Scientist: How does a small protein grip a surface that mixes aromatic rings, acidic side chains and exposed loop backbone? That is the problem posed by this site on a phosphoesterase from Clostridia.

The target sequence is MLTVLTMKILCFSDSHGTNLYMKRALTMHPDAELVLFLGDGLDDADELAESDTRHRWLAVRGNCDRSTVFSGAQIKKTDFLTLKGRKIVFTHGDLYGAKYGDGGLLGLAKETDADIIVYGHTHSPRESYVELPGRGVYLFNPGSVGESFPHGASFGIITLDGDSVLFSHGKIPSSLSSYFK

The starting minibinder is SKRYKLDKKQFIKFKKTMDELYKVAKEGGKNLEEKKKSIAKKFTAIFADVLKDSPNFDLKKLEKTAQDAVNEFVKNGGKDSEKAMKPLFALLDN

Predicted starting complex, target first:
């Protein structure tokens, strides 16, 4: 009997003063085990993380965050974890010039041997795969979970399933969307 | 009954005004009340344009509702933005 262990990771970034859409995304994905918060709204995420008994939370600081603490622990601007043999580096992206192109993020991937870079800062959801000498790296941005107009707040989903990695984006429409043509 | 809707041009103005409101709610400052009144006036102009053909249009009600929405939004620091703005959008349900 084959038992398939699938791990789902939620990625949020750039909540900028609201946790409403993260709360809705968590309700939609009770089966996710891990949440990565990529900065610019640590207080929004921490408020949820303190009462969320269903998901493990990890966070990094963004350029707009004043706190260096998340859930009582000091946090970094760039951090990593290894899951199912894949090195996932996560960062807000401002330190690596993410608004100006991929060069800084690709440098980080080479320096850390990352398989996946998860970043925010640009508010633009994105998935890309880049070939490097001897290997490749995924660059994944969940977009902004704080901006709902007009297309809804954006978040990311990483699914690890055996040797496969899949990336997707979720949208949380505004309850007011029916007032727009 | 009828639901009035923002077209693309009206939505662009609404989005810009929301961006201003988010900044004001985050930054605050000495001119906060003046900034709130200015933003409420911009929302009033947008929604008055949306409602220009409504037989039940009430400008004074719109002005008060827009100001109340801005006040609530700033009071909550920009959290629950849909809740704060809902009364203003409810005026579009004729």
């Amino acid at each position: 009997m084959l038992t398939v262990l699938t791990m789902k990771i939620l990625c949020f970034s750039d909540s900028h003063g609201t946790n409403l859409y993260m709360k809705r995304a968590l309700t939609m994905h009770p089966d996710a085990e891990l949440v990565l918060f990529l900065g610019d709204g640590l207080d929004d995420a921490d408020e949820l993380a303190e009462s969320d008994t269903r998901h493990r939370w990890l966070a990094v600081r963004g350029n707009c965050d004043r706190s260096t603490v998340f859930s009582g622990a000091q946090i970094k601007k760039t951090d990593f974890l290894t899951l199912k043999g894949r090195k996932i580096v996560f960062t807000h992206g401002d330190l690596y010039g993410a608004k100006y192109g991929d060069g800084g993020l690709l440098g980080l991937a080479k320096e850390t041997d990352a398989d996946i870079i998860v970043y925010g800062h640009t508010h633009s959801p994105r998935e890309s795969y880049v070939e490097l000498p001897g290997r490749g790296v995924y660059l994944f941005n969940p977009g902004s979970v704080g901006e709902s107009f007009p297309h809804g707040a954006s978040f990311g989903i990483i699914t690890l399933d055996g040797d496969s990695v899949l990336f997707s984006h979720g949208k949380i429409p505004s309850s007011l969307s029916s007032y727009f043509k | 009954s009828k639901r009035y809707k923002l077209d693309k041009k009206q939505f662009i103005k609404f989005k810009k005004t929301m961006d201003e409101l988010y900044k004001v709610a985050k930054e605050g400052g000495k001119n906060l009340e003046e900034k709130k009144k200015s933003i409420a006036k911009k929302f009033t102009a947008i929604f008055a344009d949306v409602l220009k053909d409504s037989p039940n249009f009430d400008l004074k009600k719109l002005e008060k509702t827009a100001q109340d929405a801005v006040n609530e939004f700033v009071k909550n620091g920009g959290k629950d933005s849909e809740k704060a703005m809902k009364p203003l959008f409810a005026l579009l349900d004729n």

Colleague: It has to cover the rings while satisfying the polar groups it buries. Every structure and binding effect here is computed rather than measured, however plausible it sounds. Each mutant builds on the best design so far.

Scientist: Is the interaction likely to be reinforced by the binder mutations F14L, L92Y and D93W?

Colleague: No, likely undermined. F14 lies against target F149 and F180, while L92 and D93 meet target Y179, D93 through a hydrogen bond. The mutant cannot be placed reliably, so the cause is unclear.

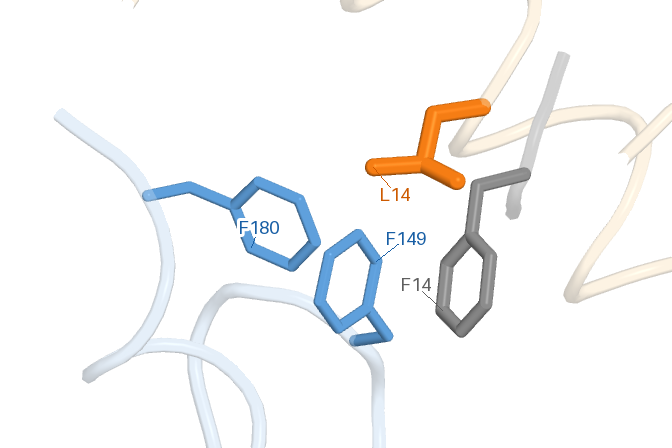
F14L beside target F149 and F180, with the old side chain gray, the new one orange and target residues blue. Dashes in these pictures mark polar contacts in a single prediction; the text counts only contacts that most of the models share.

Scientist: Do K79L, D80S and L92Y compromise recognition?

Colleague: Yes, predicted recognition is severely compromised, and the placement is uncertain. Leucine cannot keep the salt bridge from loop residue K79 to target E47, which may contribute. D80 only grazes the target to begin with.

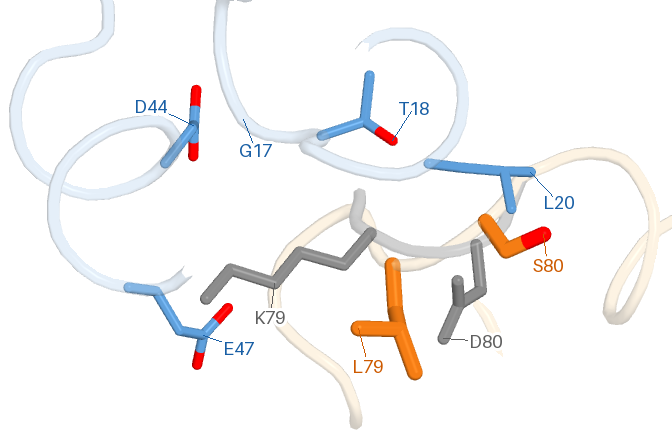
K79L and D80S overlaid on the earlier pose, near target G17, T18, L20 and E47.

Scientist: Do F11D, K79Y and D93N improve binding?

Colleague: No, predicted binding is worse. In helix 1, D11 keeps target F180 but loses F149 and P150. Y79 rests against target H16 and G17, giving up the salt bridge and a backbone hydrogen bond. N93 preserves the bond to target Y179, so the other mutations look more suspect.

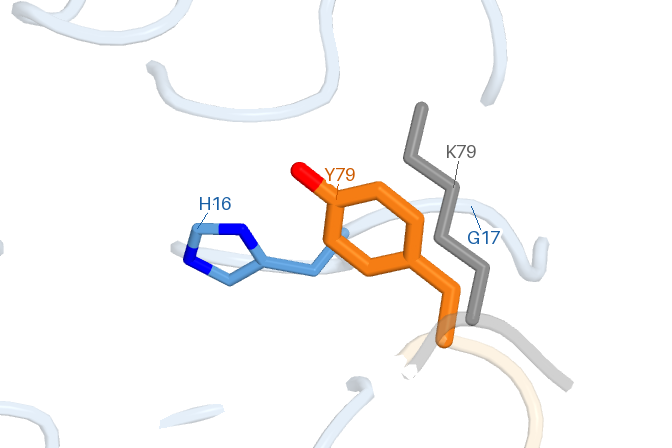
K79Y near target H16 and G17, with the old binder overlaid on the new pose.

Scientist: Say we engineer in R3L, K15F and E82Q. Gain, loss, or no real change?

Colleague: A large predicted loss, with no dependable pose. Leucine cannot reproduce R3's hydrogen bonds to target S178 and Y179, nor phenylalanine K15's salt bridge to target E147. Q82 could still hydrogen-bond, but its contacts are unknown.

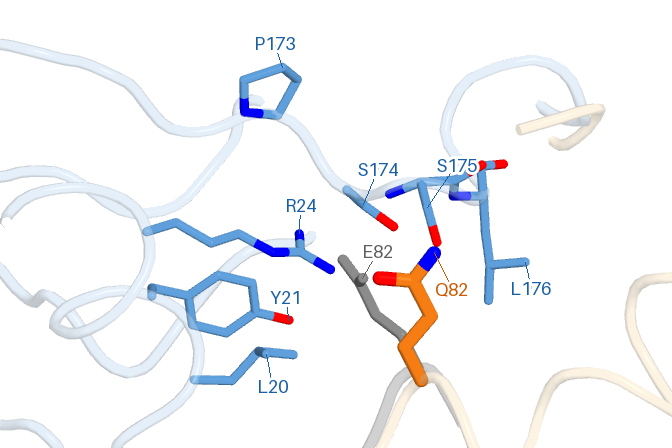
E82Q overlaid on the earlier pose, near target Y21, S174 and S175.

Scientist: Predict the outcome of F11I, E82L and L92K on complex formation.

Colleague: It is predicted to be strongly disfavoured. The mutations remove a ring from beside target F149, drop E82's hydrogen bonds to target Y21, S174 and S175, and put a charge near target Y179. Without a credible pose, the blame cannot be divided.

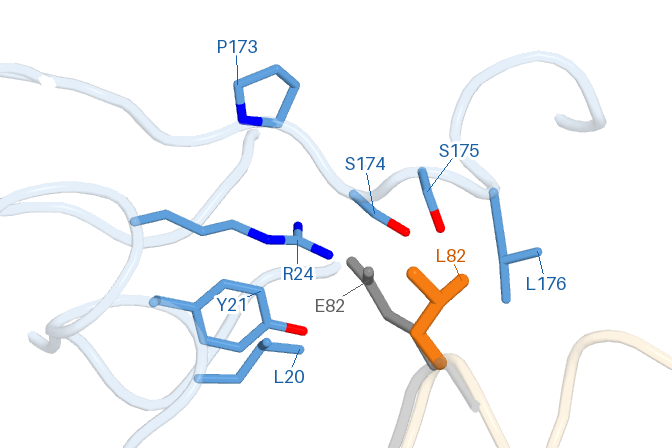
E82L overlaid on the earlier pose, near target Y21, S174 and S175.

Scientist: Are R3Y, F89R and D93Y likely to reinforce the interaction?

Colleague: No, it is likely badly undermined. F89, in helix 4, nestles against target L176, Y179 and F180. Arginine may suit that greasy patch poorly, though the mutant's placement is unresolved.

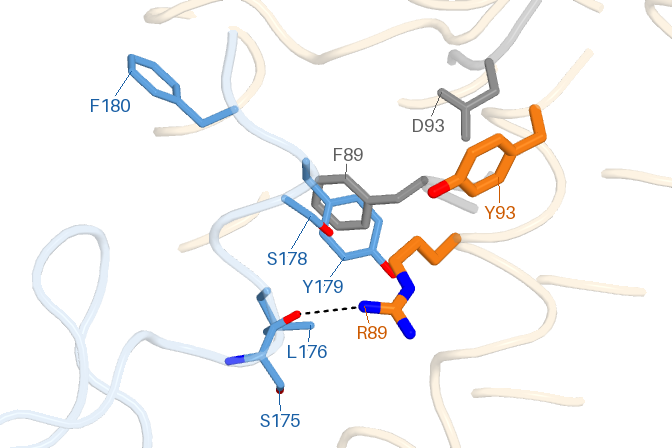
F89R and D93Y near target L176, Y179 and F180.

Scientist: Do K79M, E82D and L92M compromise recognition?

Colleague: Yes, in the prediction. Methionine lacks K79's charge for target E47, and the shorter D82 may not reach E82's partners. No reliable pose confirms either idea.

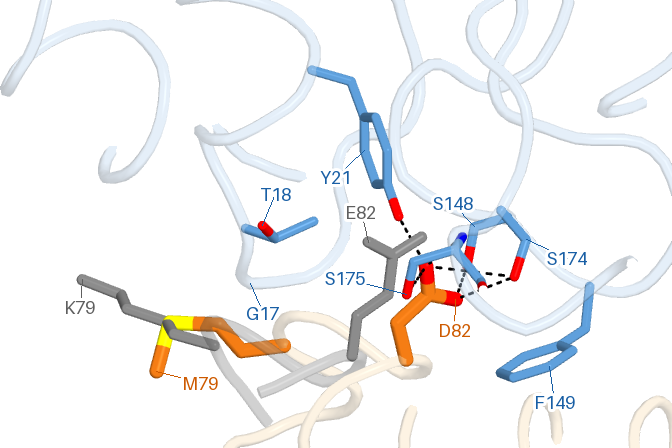
E82D and K79M near target G17, Y21, S174 and S175.

Scientist: Do R3K, Y22E and A48E improve binding?

Colleague: No, modelled binding is worse, and the pose is doubtful. Lysine keeps R3's charge with less hydrogen-bonding capacity. Y22 only brushes target G146 and A48 has no steady partner, so the contacts explain little.

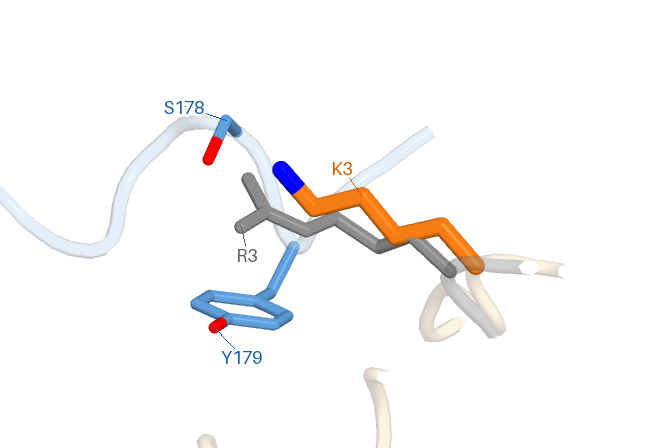
R3K overlaid on the earlier pose, beside target S178 and Y179.

Scientist: Say we introduce R3L, D80Q and E82M. Gain, loss, or no real change?

Colleague: A large computed loss. The side chains at 3 and 82 give up their hydrogen-bonding groups together, and no convincing arrangement emerges. The starting design remains the best so far.

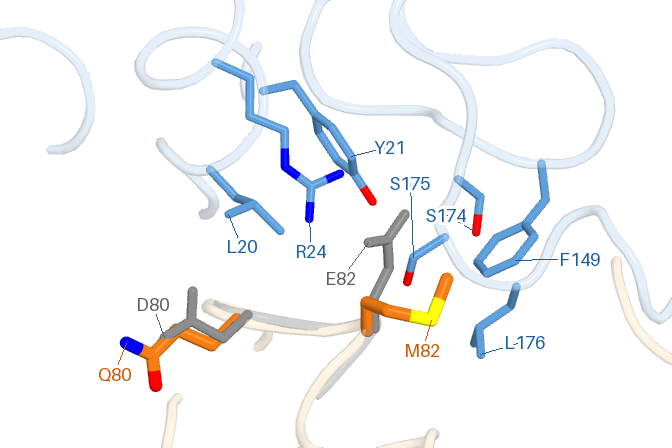
E82M and D80Q overlaid on the earlier pose, near target L20, Y21 and S175.

Scientist: Predict the outcome of F11R, E82I and L92F.

Colleague: Complex formation is predicted to be favoured, and the binder shifts. R11 still lies against target F149 and F180 and adds a hydrogen bond to the backbone of target K181. I82 trades the old hydrogen bonds for contact with target E147, while F92 stays on target Y179.

Elsewhere, R3 lets go, but K15 and D19 hydrogen-bond to target H123 and H16 respectively. E82's bonds are evidently dispensable in this pose. No mutation earns the credit alone, and all three carry forward.

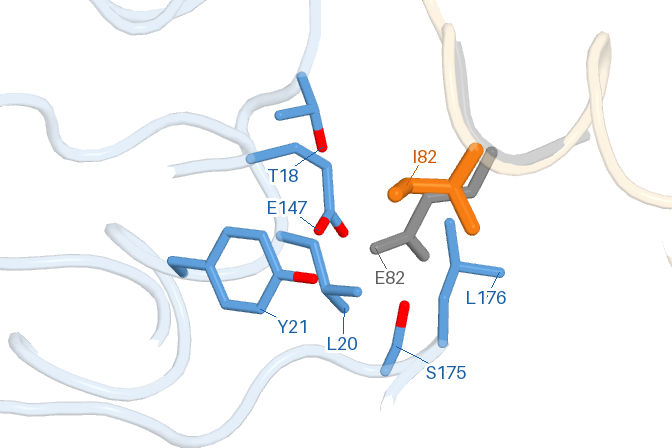
E82I near target Y21, E147 and S175, with the old binder overlaid on the new pose.

Scientist: Are L6P, R11F and D19A likely to reinforce the interaction?

Colleague: No, it is likely greatly undermined, with no trustworthy pose. L6 pairs its backbone with target Y179 and K181, and proline lacks the amide hydrogen for such pairing. The side-chain hydrogen bonds of R11 and D19 also become impossible.

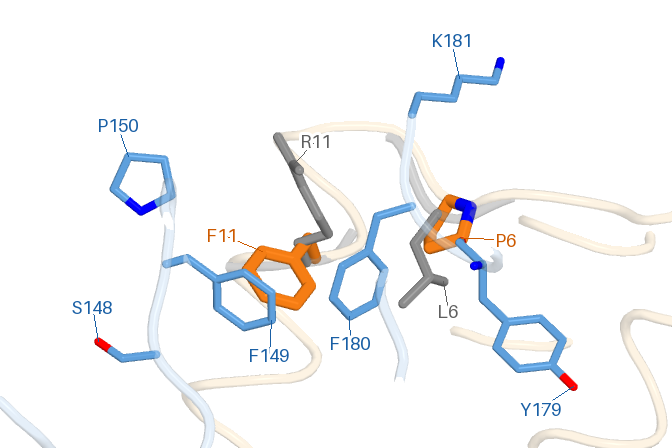
R11F and L6P overlaid on the earlier pose, near target F149, Y179, F180 and K181.

Scientist: Do L6A, F89L and D93E compromise recognition?

Colleague: Yes, severely, by prediction. L6 and F89 both touch target F180, so shrinking them may leave it poorly covered, while E93 lengthens the partner of target Y179. The new contacts are too uncertain to read.

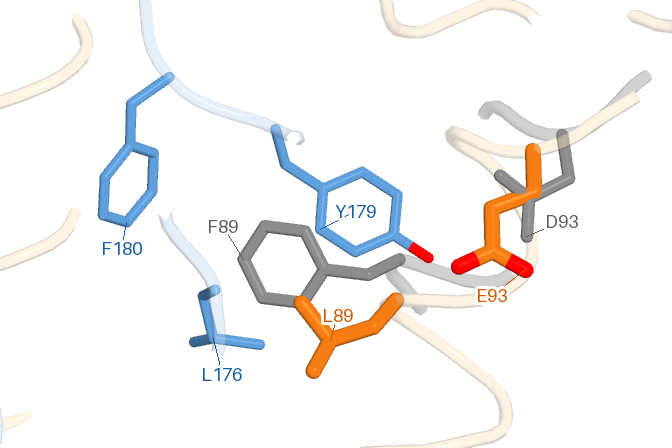
F89L and D93E overlaid on the earlier pose, near target L176, Y179 and F180.

Scientist: Do Y22R, E27D and G78E improve binding?

Colleague: No, predicted binding is far worse. In the best design so far, Y22 covers target H16, G17 and C64 and hydrogen-bonds to the backbone of target G41. R22 instead forms a salt bridge with target E147, which E78 also touches, as the binder moves. D27 loses the bond to target R66. The new ion pair apparently cannot repay those losses.

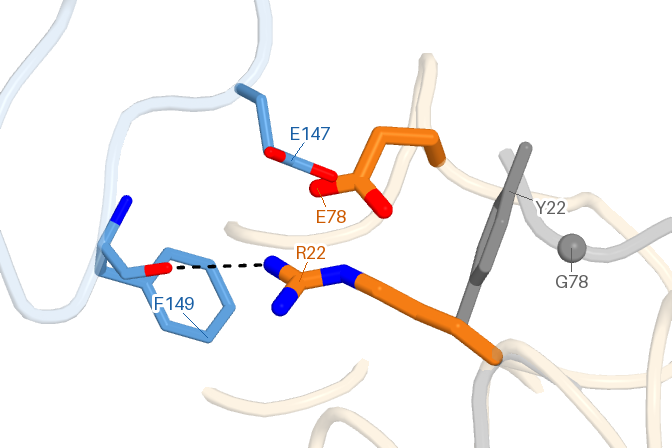
Y22R and G78E near target E147 and F149, with the old binder overlaid on the new pose.

Scientist: Say we make K2G, K23P and F73V. Gain, loss, or no real change?

Colleague: A large predicted loss. K2 touches target S178 and Y179, K23 target C64, and F73 target G17. None of the replacements keeps a steady contact, and the binder shifts. Proline may also distort helix 1.

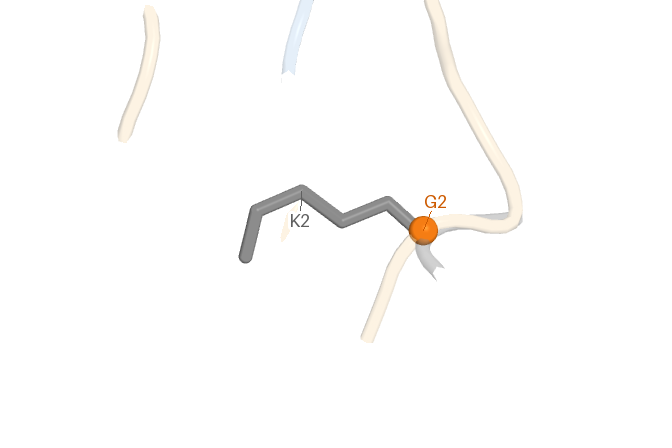
K2G, with the old binder overlaid on the new pose and no target residue close enough to draw.

Scientist: Predict the outcome of R11Y, Y22E and S81L.

Colleague: Complex formation is predicted to be strongly disfavoured, and the pose is unsettled. Tyrosine may miss R11's bond to target K181, and glutamate removes Y22's ring. S81 hydrogen-bonds to the backbone of target G17, where leucine might crowd the fit.

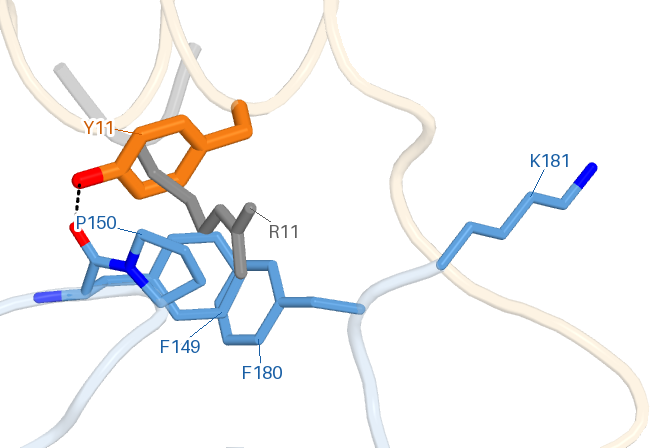
R11Y near target F149, P150, F180 and K181.

Scientist: Are K15H, D19Y and D80N likely to reinforce the interaction?

Colleague: Yes, it is likely greatly reinforced. H15 exchanges the hydrogen bond to target H123 for one to E147, keeping target S148 and F149 and reaching F180. Y19 replaces a hydrogen bond to target H16 with contact against both H16 and H123. N80 retains the backbone bond to target G17.

R11 loses its bond to target K181, but K8 and I12 now meet target F149. Broader coverage of the target's rings may explain the gain, though no mutation is isolated.

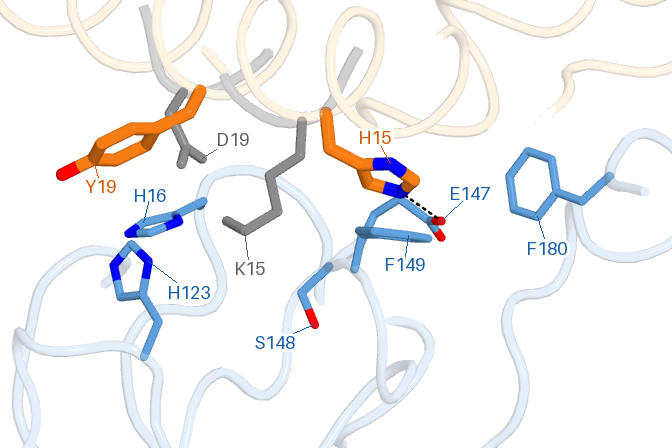
K15H and D19Y near target H16, H123, E147, F149 and F180.

Scientist: Which design comes out best overall?

Colleague: That one, carrying F11R, K15H, D19Y, D80N, E82I and L92F. Its modelled interface is confident, and its predicted binding is far better than the starting design's.

Its sequence is SKRYKLDKKQRIKFHKTMYELYKVAKEGGKNLEEKKKSIAKKFTAIFADVLKDSPNFDLKKLEKTAQDAVNEFVKNGGKNSIKAMKPLFALFDN

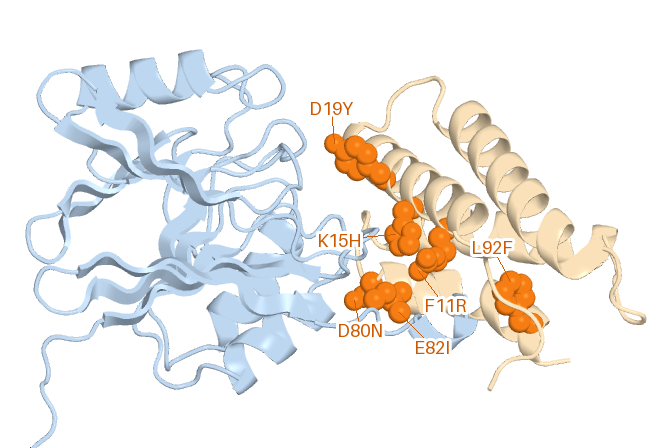
The final complex, with the target pale blue, the binder pale orange and side chains that differ from the start as orange spheres.

Scientist: What does this target want from a binder?

Colleague: The predictions favor broad coverage of its rings. Binder L6, F89 and F92 supply hydrophobic bulk around target Y179 and F180, and R11 lays a long side chain against target F149 and F180. At 15, 19 and 22, they favor rings with polar groups, spanning the target's histidines and nearby loops. I82 adds a hydrophobic contact with target Y21.

They also favor backbone pairing from binder 6 to target Y179 and K181, and from 80 and 81 to target G17. Binder K26 and K79 offer positive charge to target D43 and E47, and D93 hydrogen-bonds to target Y179.

They argue against proline at 6 or 23, smaller side chains at 6, 73 or 89, and charge at 22 or 89. Since the mutations always come in groups, each preference remains an inference.